Target, a peptidase M1 leukotriene A4 hydrolase/aminopeptidase C-terminal domain-containing protein (possibly just one domain): MALDRELKRSRERKRRIDGDRQIEVRHRWCELVVKHKYAQAYGDVEHFLIHDQAMGVYLYGELMVQEDSRQQALARRCLSLVQNEMDQSARRVVEEMVL

Starting binder, a 69-residue minibinder: MSLEDAFDFIVQSQDEETKKKMKKKFKELRKLKPKEFRQEFLDLAREFFDDEDAETLADIILEFFEEEQ

Structure prediction before any mutation:
């Protein structure tokens, strides 16, 4: 019983660490996709902005700075999908970049 | 994203002859152990991308490689 609880706690810690690393990996993938204008993977960028909103603030800036109409439209669409659930200070920053 | 997506990203700007050659090389890399796979993939990515981007791609692809093992 005590050993079983220790194993369970260890698995939970590992899952949290793995989850945080995967968020960083997905963020870095999206940055490469945006930097290289790899339109085949813009669906991954959209998914990231909708589901990983805390890290997504930086990616909105990257999409707008590229001055690419497809990337700017992607940023605006993603913002419209999540703006009501975003943290208010992050929403204000993103809206100033995108709208 | 999949292993193939990462390889397609690396070779996106190459002609079809080069893409075939690199896809054959990719099949051989998939037979390696994870640490060796990452290093060989990194060496391949460095042919086309700067060190920072190549390291990022190597980290990304290793995540998917280990999930498939």
């Amino acid at each position: 019983m005590a050993l079983d609880r220790e194993l369970k706690r260890s698995r939970e810690r590992k899952r949290r660490i793995d989850g945080d690393r995967q968020i960083e990996v997905r963020h870095r993938w999206c940055e490469l996709v945006v930097k290289h204008k790899y339109a085949q993977a813009y669906g991954d960028v959209e998914h990231f902005l909708i589901h990983d909103q805390a890290m997504g603030v930086y990616l909105y800036g990257e999409l707008m700075v590229q001055e690419d109409s497809r990337q700017q439209a992607l940023a605006r669409r993603c913002l419209s999908l999540v703006q009501n659930e975003m943290d208010q200070s992050a929403r204000r920053v993103v809206e100033e970049m995108v709208l | 994203m999949s292993l193939e997506d990462a390889f397609d990203f690396i070779v996106q700007s190459q002609d079809e002859e080069t893409k075939k050659k690199m896809k054959k090389k990719f099949k051989e890399l998939r037979k390696l152990k994870p640490k060796e796979f990452r290093q060989e993939f990194l060496d391949l990515a460095r042919e086309f991308f700067d060190d920072e981007d190549a390291e990022t791609l190597a980290d990304i692809i290793l995540e998917f490689f280990e999930e498939e093992q």

The site is mostly helical. The target's Val25, Trp29 and Leu32 form a hydrophobic strip, with Arg21 and Gln22 at one end, Arg28 alongside, and Lys35, His36 and a loop carrying Tyr38 at the other. The binder lays its fourth helix along this strip and reaches Trp29 and Tyr38 with its first.

All structures and changes in binding here come from computation, not experiment. Each design mutates the binder and is compared with the parent sequence, the best one so far.

## Design 1

What happens when Asp50 goes to Met in a loop and Glu63 to Asp in helix 4?

Prediction: Binding weakens greatly. In the parent sequence, Asp50 forms a salt bridge with target Lys35, and Glu63 forms one with Arg21 while touching Val25. The mutant has no reliable pose to inspect, but methionine lacks the charge and aspartate may lack the reach.

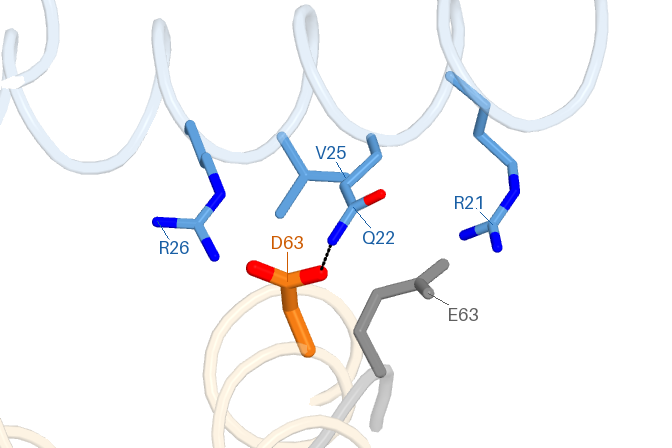
Glu63 to Asp near target Arg21, Gln22, Val25 and Arg26, with the old side chain gray, the new one orange and target residues blue. Only one of the repeated predictions is pictured each time, with dashes for its possible hydrogen bonds; the description keeps to bonds found in a majority of the models.

## Design 2

What about Asp53 to Met, in helix 4, with Glu63 to Asp?

Prediction: A large loss, again without a dependable pose. Asp53 lies against target Leu32, pairs with Lys35 and hydrogen-bonds to His36, polar roles that methionine is poorly suited to. Both designs shorten Glu63, so the methionines' share is unknown.

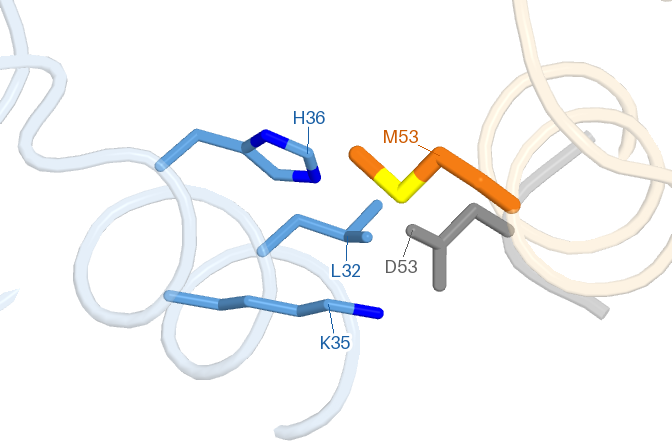
Asp53 to Met, laid onto the earlier pose, beside target Leu32, Lys35 and His36.

## Design 3

How do Leu57 to Ile and Phe64 to Trp, both in helix 4, fare?

Prediction: The pair comes out ahead. Phe64 has no steady target contact, whereas the larger tryptophan reaches Val25 and Trp29. That added hydrophobic packing is the likelier cause, since Ile57 only grazes target Leu32, where leucine packed, and binder Glu67 loses its hydrogen bond to Gln22. Both mutations join the parent sequence.

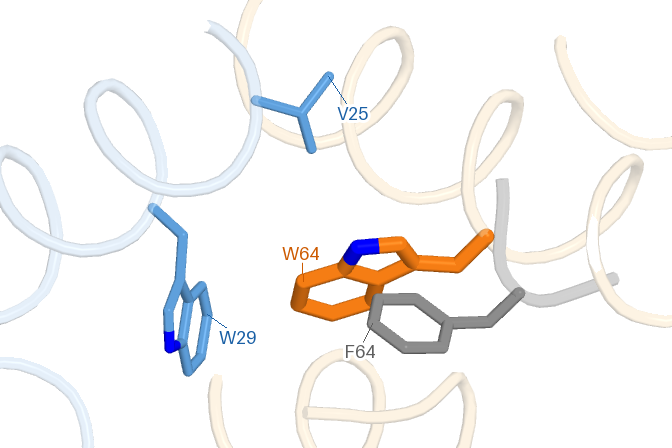
Phe64 to Trp with target Val25 and Trp29.

## Design 4

What follows from Phe9 to Thr in helix 1 together with Glu63 to Tyr?

Prediction: Binding is essentially unchanged. Phe9 contacts target Trp29, Leu32, His36 and Tyr38; the smaller threonine keeps Trp29 and Tyr38 and hydrogen-bonds to Gln40. Tyr63 gives up the Arg21 salt bridge but lies across Arg21, Gln22 and Val25. Gains and losses may cancel, and neither mutation is kept.

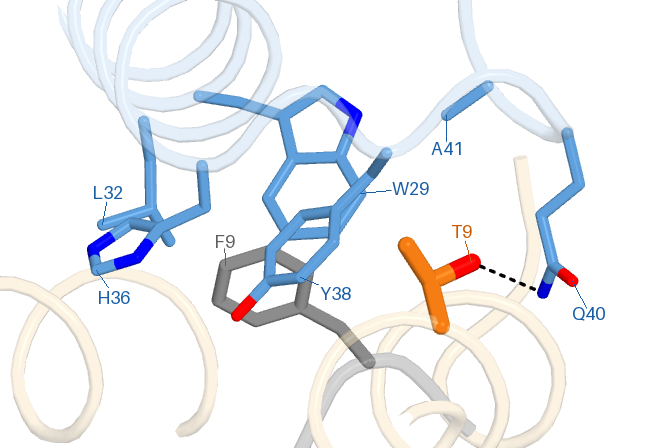
Phe9 to Thr among target Trp29, Leu32, His36, Tyr38, Gln40 and Ala41.

## Design 5

How does helix 4 respond to Asp59 to Thr, Glu63 to Lys and Glu67 to Ile?

Prediction: The complex is strongly destabilized. Thr59 loses aspartate's salt bridge to target Arg28, and Lys63 puts a positive charge beside Arg21. Ile67 packs more closely on Gln22, but this probably cannot repay the removal of acids facing two arginines.

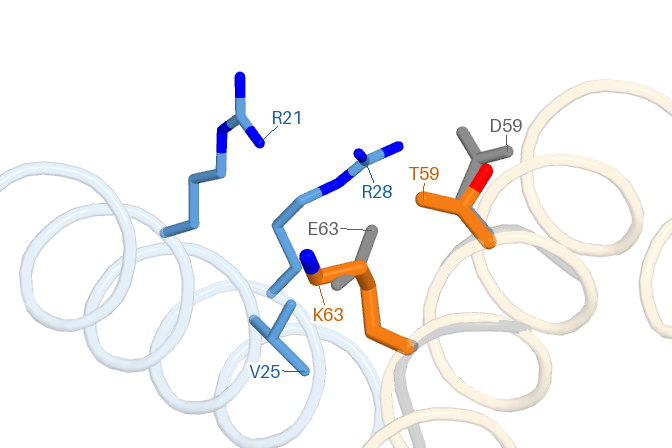
Glu63 to Lys and Asp59 to Thr opposite target Arg21, Val25 and Arg28.

## Design 6

What do Asp53 to Ser and Glu67 to Val do?

Prediction: This design falls far behind. Serine hydrogen-bonds to target Lys35 and His36 but lacks aspartate's salt bridge and its packing on Leu32 and Lys35. Val67 loses only a faint touch on Gln22. Position 53 is thus the likelier cause, even though binder Asp50 now pairs with Lys35.

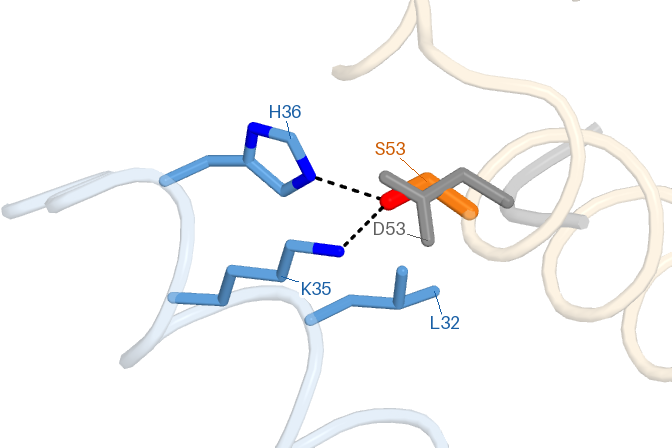
Asp53 to Ser beside target Leu32, Lys35 and His36.

## Design 7

What is the effect of Asp8 to Trp alone, in helix 1?

Prediction: It strengthens binding and is carried forward. Both side chains merely brush target Tyr38, so the contacts do not explain the gain.

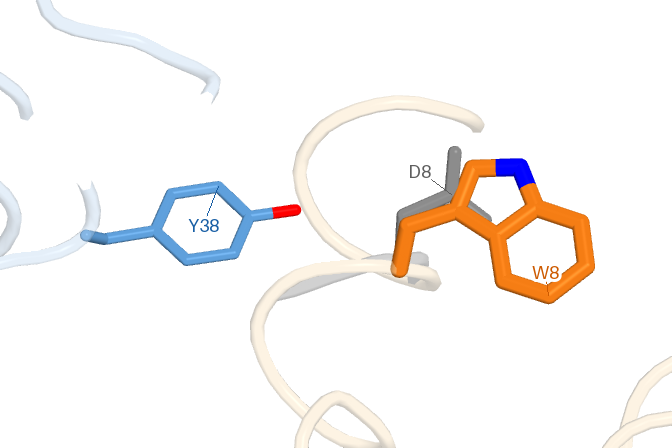
Asp8 to Trp near target Tyr38.

## Design 8

And Ile61 to Phe, in helix 4?

Prediction: Binding is much weaker. Ile61 has no steady target contact, and phenylalanine scarcely reaches Trp29. Elsewhere, binder Phe9 leaves target Leu32 and picks up Gln40 and Ala41, while binder Met1 loses Arg26. The bulkier ring may disturb how the binder's helices sit together.

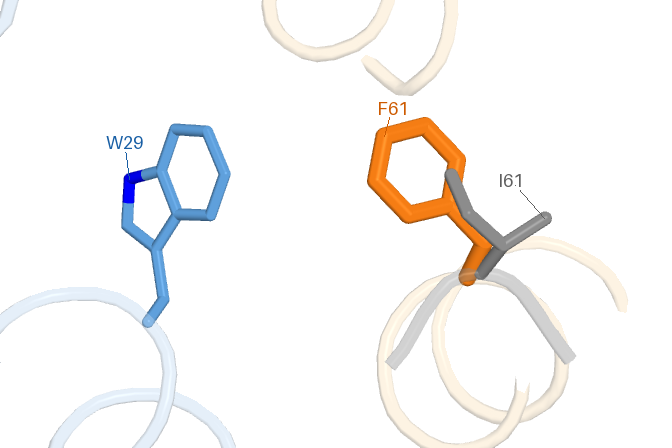
Ile61 to Phe near target Trp29.

## Design 9

Where does Val11 to Ile, in helix 1, lead when paired with Glu63 to Tyr?

Prediction: To about the same binding, so the parent sequence stays. Neither residue at 11 steadily contacts the target. Glu63, which in this parent packs on target Arg21 and Val25 without a salt bridge, gives way to a ring that also covers Gln22, with no evident benefit.

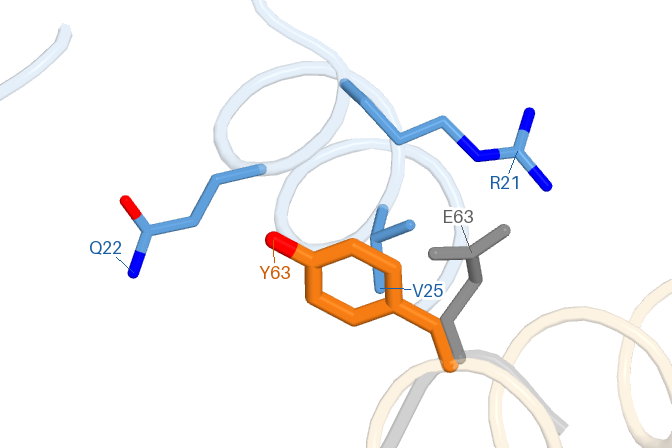
Glu63 to Tyr with target Arg21, Gln22 and Val25.

## Design 10

What if Glu63 to Tyr comes with Lys27 to Glu and Arg30 to Lys in helix 2?

Prediction: No appreciable change, and nothing is kept. Positions 27 and 30 stay clear of the target, and Tyr63 again adds Gln22 to its contacts. Tyrosine looks like an even trade for glutamate.

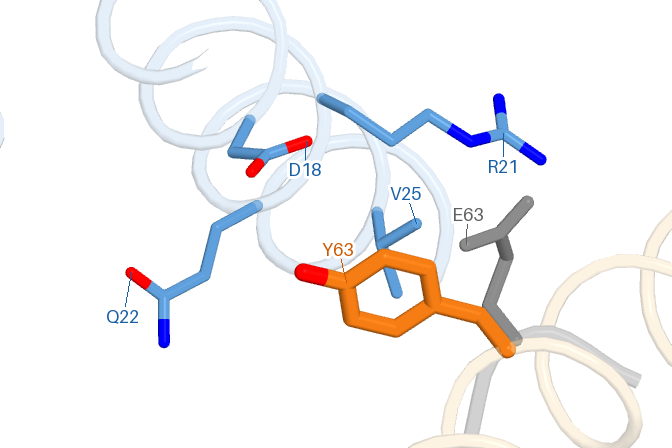
Glu63 to Tyr with target Asp18, Arg21, Gln22 and Val25.

## Design 11

How does Gln12 to Met, in the loop after helix 1, compare?

Prediction: It comes out behind. Glutamine rests on target Tyr38, and methionine touches both Tyr38 and His36, so contacts alone do not account for the loss. This edge of the site may prefer a polar side chain.

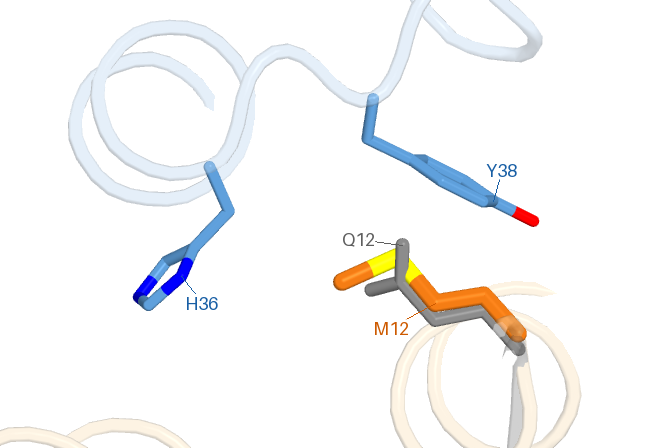
Gln12 to Met beside target His36 and Tyr38.

## Design 12

What does Ile60 to Met do in the middle of helix 4?

Prediction: It sharply weakens binding. Isoleucine sits against target Val25, Arg28 and Trp29. Methionine loses Arg28, and binder Asp53 stops packing on Lys35. Both residues are hydrophobic, so shape probably matters: a flexible, unbranched chain seems to fill this spot less well.

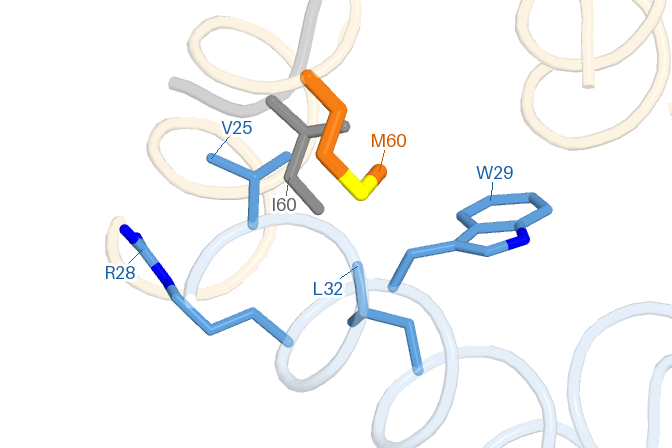
Ile60 to Met among target Val25, Arg28, Trp29 and Leu32.

## Design 13

What comes of Ile60 to Val, Trp64 to Phe and Glu67 to Gln together?

Prediction: A plain loss. Val60 no longer reaches target Val25, and Phe64 no longer reaches Trp29, while position 67 still just brushes Gln22. The two smaller side chains probably leave the hydrophobic strip less covered, though their effects cannot be separated.

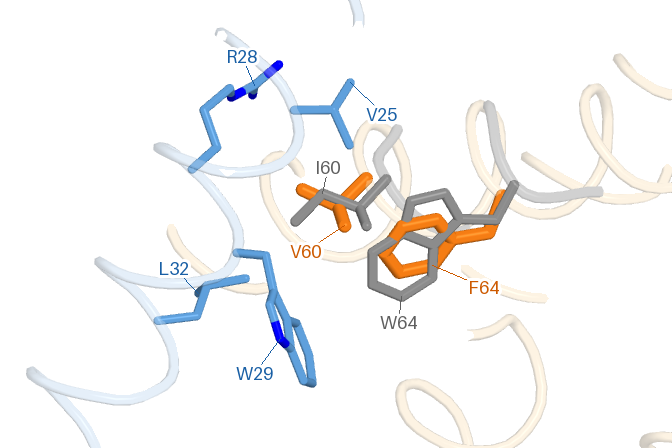
Ile60 to Val and Trp64 to Phe against target Val25, Arg28, Trp29 and Leu32.

## Design 14

What does Phe9 to Thr do by itself?

Prediction: It greatly destabilizes the complex. Threonine touches target Trp29, Tyr38 and Gln40 but loses Leu32 and His36. The pose shifts, taking binder Gln12 off Tyr38 and Phe49 off His36. Design 4 absorbed this mutation, but it had Tyr63 and lacked Trp8, so the cost seems to depend on context.

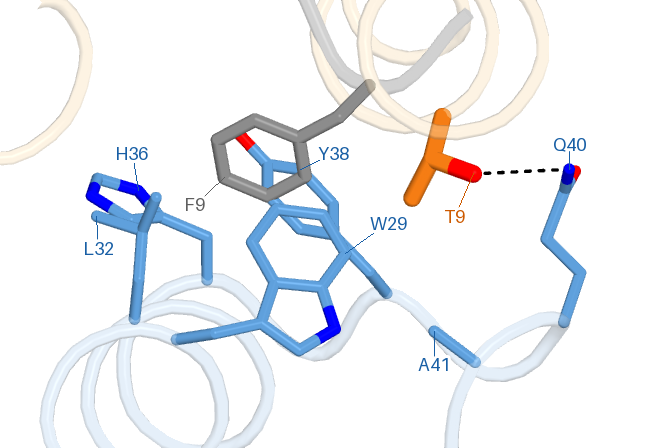
Phe9 to Thr among target Trp29, Leu32, His36, Tyr38, Gln40 and Ala41.

## Design 15

How about Phe9 to Leu, Thr56 to Ile and Ile60 to Tyr?

Prediction: The trio lands far behind, in a shifted pose. Leu9 trades all of phenylalanine's partners for target Gln40 and Ala41. Tyr60 keeps Trp29 and hydrogen-bonds to Asp44 but leaves Val25 and Arg28. Ile56 retains threonine's contacts with Arg28 and Leu32. The large tyrosine may force the move, but no design tests it alone.

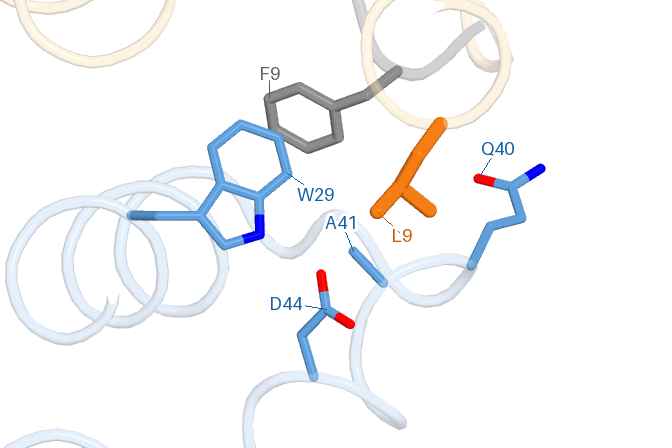
Phe9 to Leu, with the old binder laid onto the new pose, near target Trp29, Gln40, Ala41 and Asp44.

## Design 16

What results from Phe9 to Ile, Asp43 to Lys in helix 3, and Glu63 to Tyr?

Prediction: A gain, and all three are carried forward. Ile9 keeps target Trp29, Leu32, His36 and Tyr38 and adds Val33. Binder Asp5 now packs on Trp29 and Tyr38 and hydrogen-bonds to the latter. Position 43 stays off the target, and Tyr63 covers Arg21, Gln22 and Val25, as it did in designs showing no gain. A snugger fit at position 9 is therefore a plausible, but not isolated, cause.

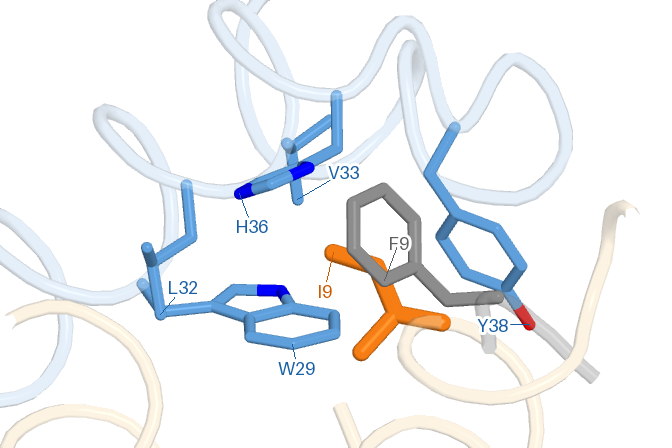
Phe9 to Ile among target Trp29, Leu32, Val33, His36 and Tyr38.

## Design 17

What happens with Thr56 to Trp and Tyr63 to Phe?

Prediction: Binding weakens substantially. Trp56 keeps target Arg28 but loses Leu32, and binder Asp59 loses its salt bridge to Arg28, perhaps through crowding. Phe63, lacking the hydroxyl, holds Gln22 and Val25 but not Arg21. Either mutation could be responsible.

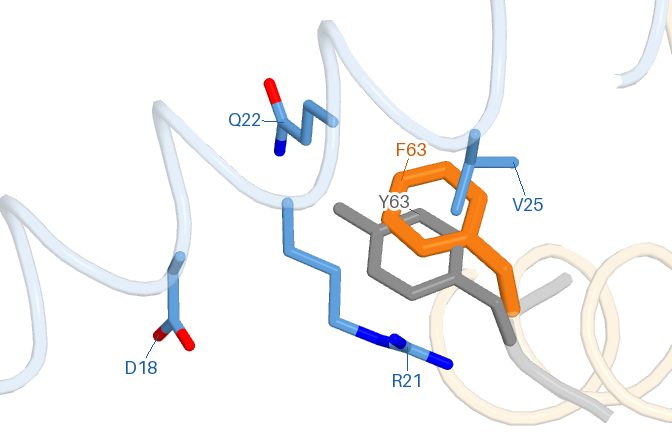
Tyr63 to Phe with target Asp18, Arg21, Gln22 and Val25.

## Design 18

And Ile9 to Thr on its own?

Prediction: A large loss. Threonine keeps target Trp29 and Tyr38 and hydrogen-bonds to Gln40, but gives up Leu32, Val33 and His36. Binder Asp5 also loses its hydrogen bond to Tyr38. Threonine is branched like isoleucine but smaller and polar, which suggests that hydrophobic bulk matters here. Tyr63 is present, so it does not ensure that threonine is tolerated.

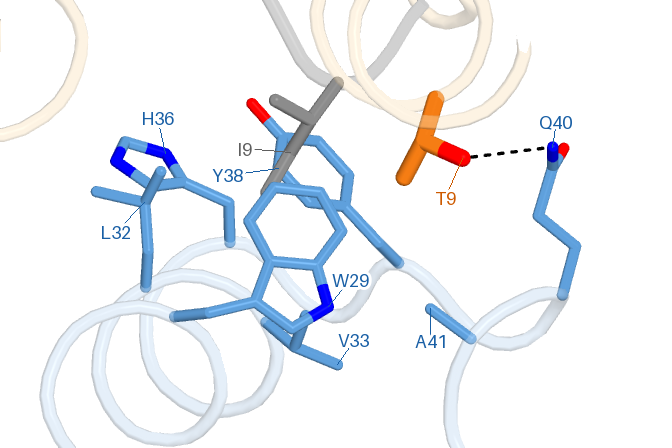
Ile9 to Thr among target Trp29, Leu32, Val33, His36, Tyr38, Gln40 and Ala41.

## What this target wants

The best overall is design 16: MSLEDAFWIIVQSQDEETKKKMKKKFKELRKLKPKEFRQEFLKLAREFFDDEDAETIADIILYWFEEEQ

It carries Asp8 to Trp, Phe9 to Ile, Asp43 to Lys, Leu57 to Ile, Glu63 to Tyr and Phe64 to Trp. It is predicted to bind far more strongly than the starting binder, with a confidently modelled interface.

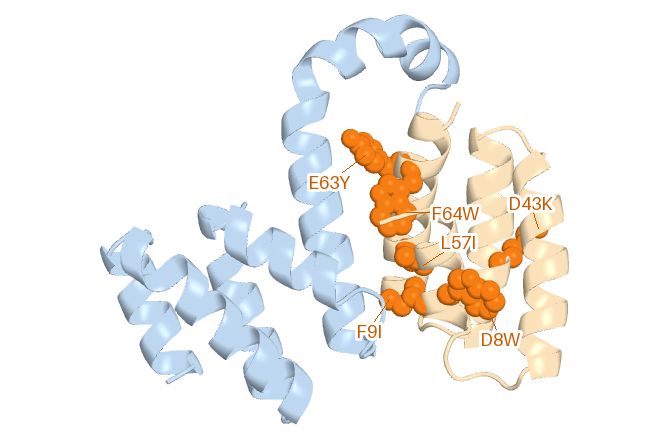
The final complex, with the target pale blue, the binder pale orange and side chains that differ from the start as orange spheres.

The predictions favor well-fitted hydrophobic side chains around target Trp29. Binder position 9 does best in the design with isoleucine, which spans Trp29, Leu32, Val33, His36 and Tyr38. Ile60 covers Val25, Arg28 and Trp29, and Ile57 and Trp64 complete the patch. Near target Tyr38, they favor Trp8, which packs on it in the final model, and polar Gln12, which there hydrogen-bonds to the backbone of His36.

Along the positively charged rim, they favor keeping the binder's acids: Asp50 and Asp53 facing target Lys35, and Asp59 facing Arg28, although these were only changed in combination with other mutations. Position 63, opposite target Arg21, accepts glutamate or tyrosine.

The predictions argue against threonine at 9, methionine at 12 or 60, and phenylalanine at 61. Less certainly, they disfavor aspartate or lysine at 63, valine or tyrosine at 60, and tryptophan at 56. Fit and complementary charge appear to count for more than simply adding hydrophobic bulk.